The target was CysO-cysteine peptidase from Chloroflexota.

Target sequence: MGHLDPETEPLDLTVEGARRILAHVQAEWPLEACGLLGGIGRRVLAVYPTRNELASPVRYRVHPEDLIRVIQELERQGWELVGIYHSHPHGPPAPSATDVAEAYYPEAVYVIAAPVHGEWRLRAFRIASGAVREVPIRLVE

Starting nanobody, numbered sequentially along the chain: QVQLQESGGGLVQAGGSLRLSCAVSGINFKPYKWYWYRQAPGKQRELVAIIFSRSYTGYADSAKGRFTISRDNTKNTVYLQMDNLKPEDTAVYYCNARKRGTNYWGQGTQVTVSS

All structures and outcomes described here were computed, not measured.

## Design 1: Positions 33 and 54

The binder received arginine in place of Lys33, which lay against target Tyr104, and asparagine in place of Arg54, which had no lasting contact. The pair was predicted to be strongly affinity-reducing. No reliable complex emerged to show which mutation was responsible, and the starting nanobody remained the incumbent.

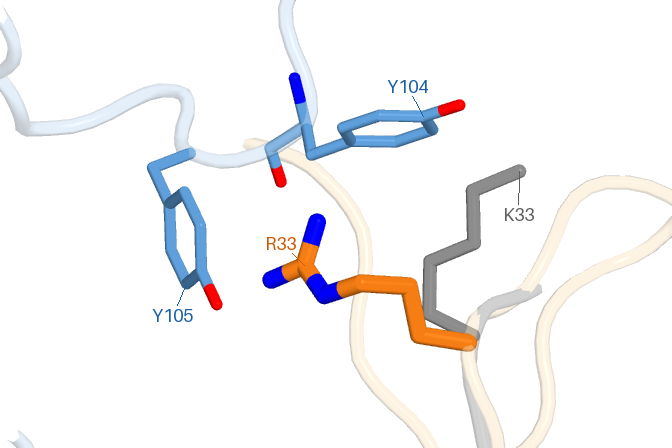
Arginine (orange) in place of Lys33 (gray), overlaid on the earlier pose beside target Tyr104 and Tyr105 (blue). Dashes in these pictures mark polar contacts in a single prediction; some don't hold up in repeat predictions, and the text doesn't count them.

## Design 2: Positions 56 and 101

Lysine was put in place of both Tyr56 and Gly101. Gly101 had no regular partner, whereas Tyr56 touched target Arg61, Pro64 and Tyr104 and hydrogen-bonded to the Val62 backbone. The prediction flagged a large affinity loss. The binder could not be placed with confidence, plausibly because flexible lysine was a poor substitute for the ring.

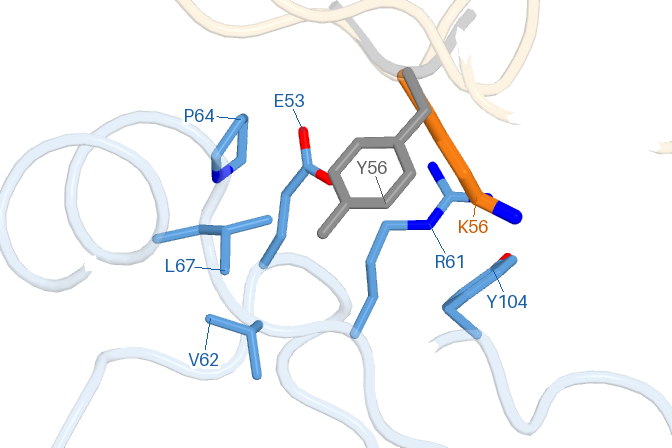
Lysine in place of Tyr56, overlaid on the earlier pose near target Arg61, Val62 and Tyr104.

## Design 3: Position 56

Phenylalanine in place of Tyr56 kept the ring that met target Arg61, Pro64 and Tyr104, removing only its hydroxyl. Against the incumbent, this was predicted to be a far poorer binder. It had no dependable pose, suggesting that the hydrogen bond to the target's Val62 backbone helped fix the binder's orientation.

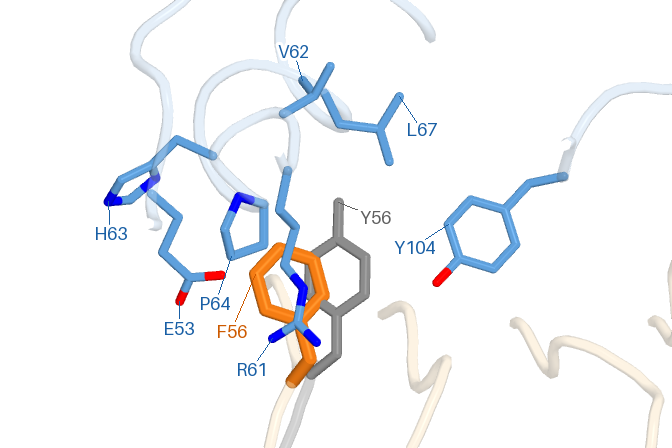
Phenylalanine in place of Tyr56, overlaid on the earlier pose near target Val62, Pro64 and Tyr104.

## Design 4: Positions 56 and 101

Arginine in place of Tyr56, the partner of target Val62, accompanied lysine in place of the unengaged Gly101. With both mutations, the modelled binder greatly underperformed the incumbent. No convincing complex formed. Arginine can donate hydrogen bonds, but perhaps not with the geometry tyrosine had supplied.

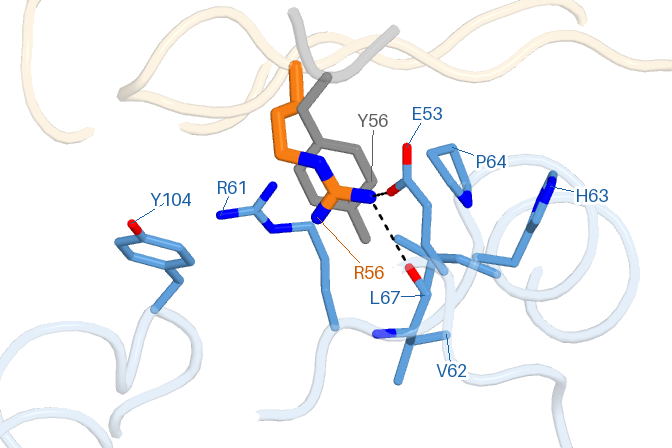
Arginine in place of Tyr56, with target Arg61, Val62 and Tyr104.

## Design 5: Positions 29 and 33

Isoleucine went in place of Phe29, which had no persistent contact, and arginine in place of Lys33, which rested on target Tyr104. According to the structural model, the pair increased binding, and this design became the incumbent.

Arg33 packed against target Tyr104 and Tyr105, hydrogen-bonded to the Tyr104 backbone and formed a salt bridge with Glu107. Binder Phe52 also reached Tyr104, while Ile29 stayed unengaged. Arginine's flat, charged tip can pack and bond at once, which may explain the gain, although neither mutation was tested alone.

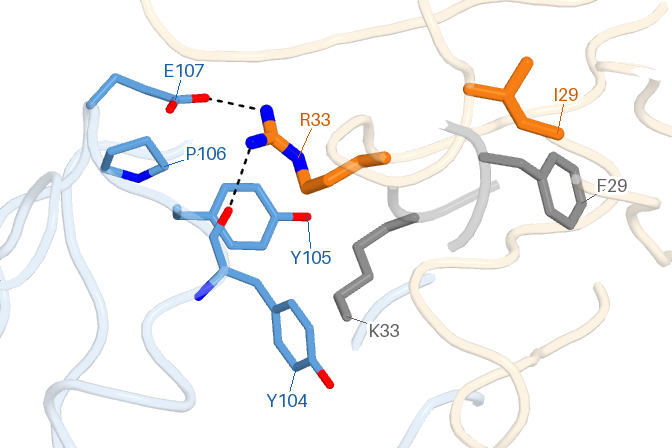
Arginine in place of Lys33 and isoleucine in place of Phe29, with target Tyr104, Tyr105 and Glu107.

## Design 6: Positions 53 and 55

Valine in place of Ser53 and glycine in place of Ser55 altered residues that only grazed target Tyr104 and Arg61, respectively. The computed effect was sharply affinity-reducing. No trustworthy pose remained. Such faint contacts do not explain the loss, though a branched valine or flexible glycine might have disturbed the binder's CDR2 loop.

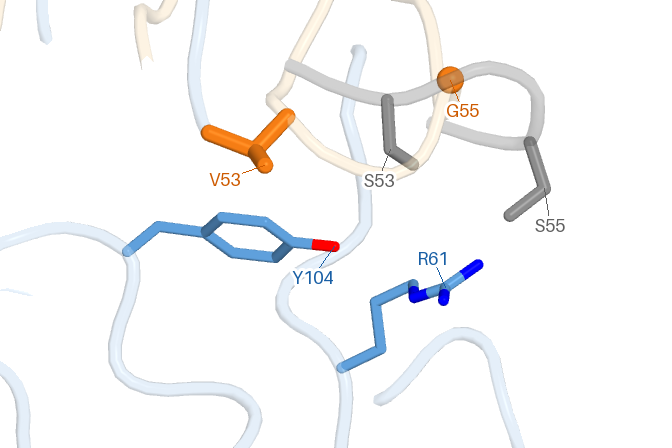
Valine in place of Ser53 and glycine in place of Ser55, overlaid on the earlier pose near target Arg61 and Tyr104.

## Design 7: Position 54

Asparagine was tried alone in place of Arg54, which still had no stable partner on the target. A large affinity loss was flagged in the prediction. The binder's placement became uncertain, for reasons the contacts did not reveal. In hindsight, this mutation probably accounted for the result of Design 1.

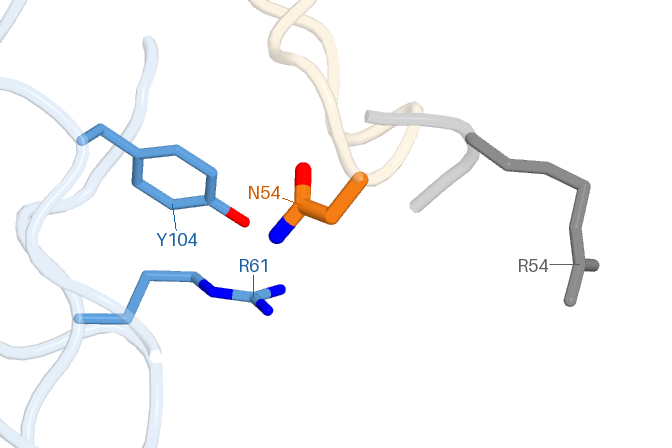
Asparagine in place of Arg54, overlaid on the earlier pose near target Arg61 and Tyr104.

## Design 8: Position 56

Histidine went in place of Tyr56, which now touched target Leu67 as well as its original partners. This was predicted to leave a much poorer binder than the incumbent.

The binder moved, bringing His56 against target Tyr60, Val62 and Ile84. Binder Lys30 and Pro31 reached target Tyr104 and Pro106, respectively. Arg33 gained a hydrogen bond to target Tyr105 but lost its hold on Tyr104 and Glu107. The shorter histidine apparently could not reproduce tyrosine's bond to the target backbone.

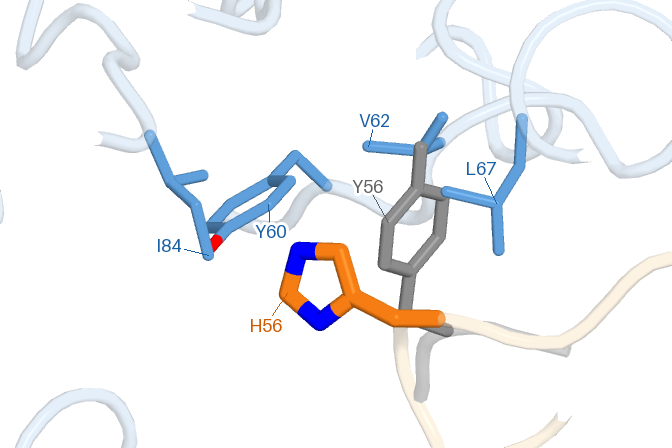
Histidine in place of Tyr56 near target Tyr60, Val62 and Ile84, with the old binder overlaid on the new pose.

## Design 9: Positions 55 and 56

The binder took glycine in place of Ser55, which brushed target Arg61, and arginine in place of Tyr56, which packed against that residue and bonded to Val62. So altered, it fell far short of the incumbent in the prediction. It found no reliable pose, consistent with the earlier replacements of Tyr56.

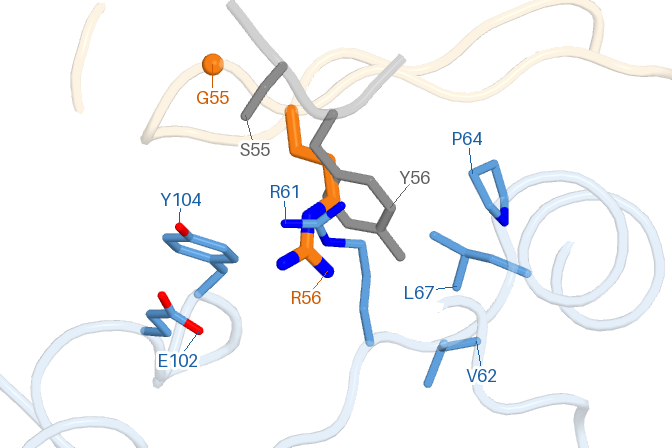
Arginine in place of Tyr56 and glycine in place of Ser55, with target Arg61, Val62 and Tyr104.

## Design 10: Position 56

Serine in place of Tyr56 retained a hydroxyl without the ring that met target Arg61, Pro64, Leu67 and Tyr104. According to the model, binding decreased greatly. No well-defined complex resulted. Taken with the phenylalanine result, this suggested that the site needed both a hydroxyl and a ring to hold it within reach of target Val62.

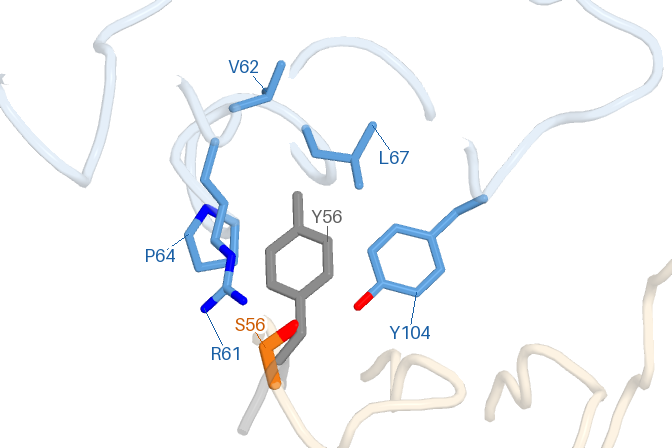
Serine in place of Tyr56, overlaid on the earlier pose near target Val62, Leu67 and Tyr104.

## Design 11: Positions 58 and 98

Valine went in place of Gly58, which skimmed target Pro64 and Ile68, and lysine in place of Arg98, which had no consistent contact. The pair was predicted to be affinity-enhancing and was carried forward.

Val58 packed against target Pro64, Leu67 and Ile68, plausibly covering hydrophobic helix surface that glycine could not. Lys98 formed a salt bridge with target Glu75, so either mutation could have contributed.

The pose also shifted. Binder Tyr35 and Leu47 gained packing against target Ile71 and Gln72, respectively, and Arg54 now bonded to the target backbone. Binder Arg33 let go of target Tyr104, Tyr37 lost its hydrogen bond to target Glu75, and Tyr56 no longer bonded to target Val62.

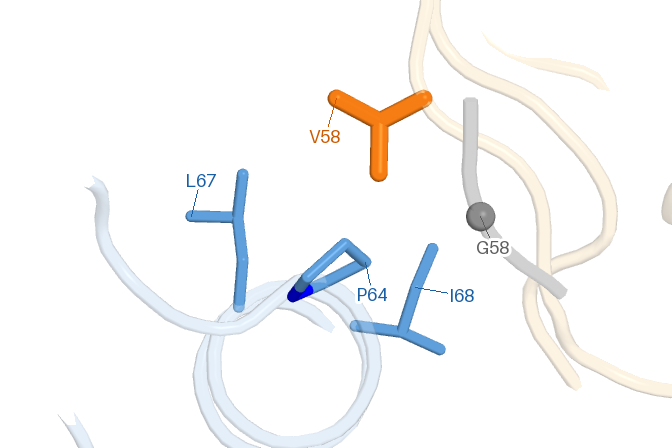
Valine in place of Gly58, with target Pro64, Leu67 and Ile68.

## Design 12: Positions 56 and 59

Glycine stood in place of Tyr56, by now touching only target Tyr104, and tryptophan in place of Tyr59, which scarcely met target Ile68. The calculation flagged a steep affinity loss. It gave no credible pose, and either the missing ring at 56 or the added bulk at 59 could have been the cause.

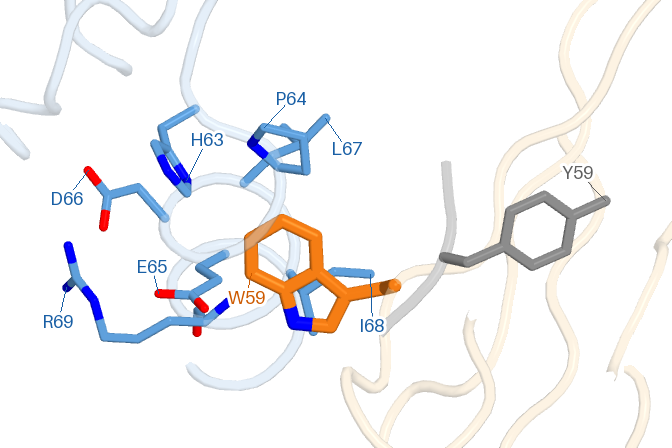
Tryptophan in place of Tyr59, overlaid on the earlier pose near target Pro64, Glu65 and Ile68.

## Design 13: Position 54

Asparagine was put in place of Arg54, which in this incumbent touched target Tyr104 and hydrogen-bonded to the backbone at Ala101 and Ala103. The result was predicted to be a better binder and became the incumbent.

Asn54 kept the Ala103 bond and Tyr104 contact, and binder Phe52 regained Tyr104. Binder Gly101 and Asn103 lost hydrogen bonds to target Glu80 and Glu75, so the contacts did not fully explain the gain. The contrast with Design 7 suggested that the shifted pose had brought the target loop within reach of a short amide.

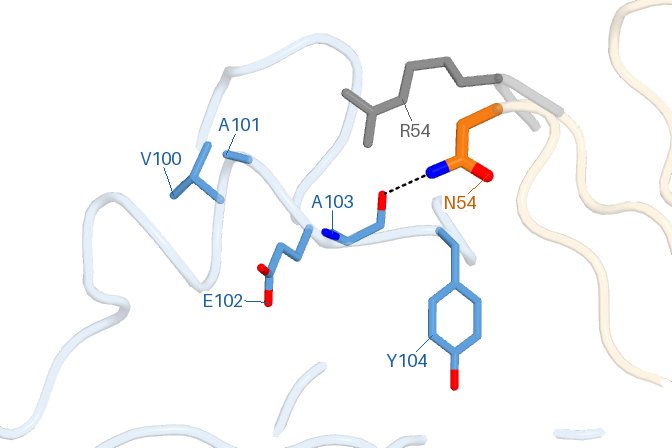
Asparagine in place of Arg54, with target Ala101, Ala103 and Tyr104.

## Design 14: Positions 56 and 59

Tryptophan in place of Tyr56, which leaned on target Tyr104, came with isoleucine in place of Tyr59, which grazed target Ile68. With these in place, the modelled binder underperformed the incumbent.

Trp56 reached target Arg61, Leu67 and Tyr104, while Ile59 made no lasting contact. Binder Tyr37 recovered its bond to target Glu75, but binder Asn54, Val58 and Trp105 lost their respective contacts with Ala103, Leu67 and Glu75. The larger ring may have displaced its neighbours, though its effect was not isolated.

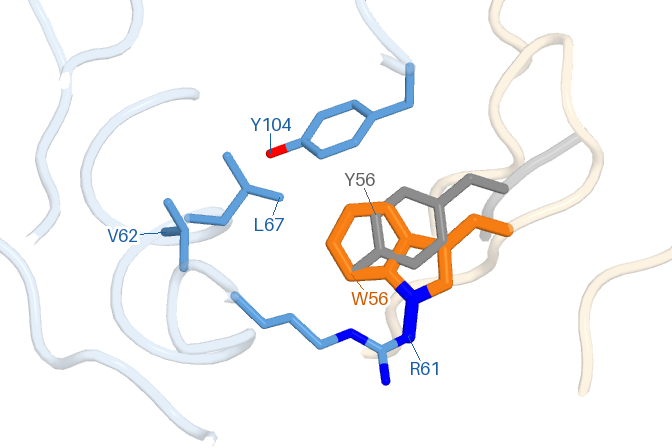
Tryptophan in place of Tyr56, with target Arg61, Leu67 and Tyr104.

## Design 15: Positions 53 and 54

Tryptophan went in place of Ser53, which lightly touched target Tyr104 and Pro106, and phenylalanine in place of Asn54, the partner of target Ala103 and Tyr104. According to the model, binding decreased severely. No secure pose was found. The bulky rings may have crowded the target loop, and phenylalanine's side chain could not replace the amide's hydrogen bond.

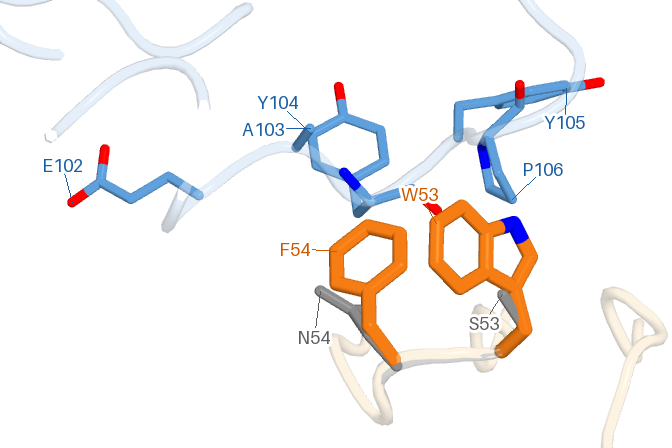
Phenylalanine in place of Asn54 and tryptophan in place of Ser53, overlaid on the earlier pose near target Ala103, Tyr104 and Pro106.

## What the predictions favored

Design 13 was best overall and was predicted to bind far better than the starting nanobody. It carried the new residues Ile29, Arg33, Asn54, Val58 and Lys98.

Final sequence: QVQLQESGGGLVQAGGSLRLSCAVSGINIKPYRWYWYRQAPGKQRELVAIIFSNSYTVYADSAKGRFTISRDNTKNTVYLQMDNLKPEDTAVYYCNAKKRGTNYWGQGTQVTVSS

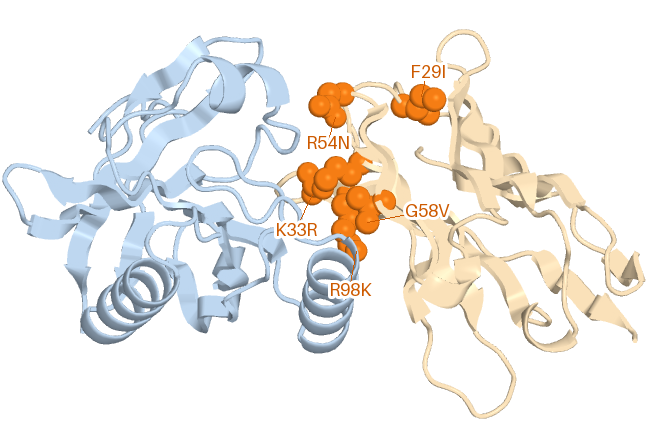
The final complex, with the target pale blue, the binder pale orange and side chains that differ from the start as orange spheres.

The predictions favored hydrophobic cover for the target's helical Pro64, Leu67, Ile68 and Ile71, supplied by binder Tyr35, Leu47, Ile50, Phe52 and Val58. Along the target loop from Ala103 to Tyr105, they favored aromatic rings at binder positions 52 and 56 and a short amide at 54, the last only once Val58 and Lys98 were present. Positive side chains, Arg33 and Lys98, complemented target Glu107 and Glu75.

They disfavored every design that replaced binder Tyr56, even with phenylalanine, as well as the combinations that altered Ser53, Ser55 or Tyr59. The safest predicted course was to keep that tyrosine at 56 and avoid bulky hydrophobic residues at 53 and 54.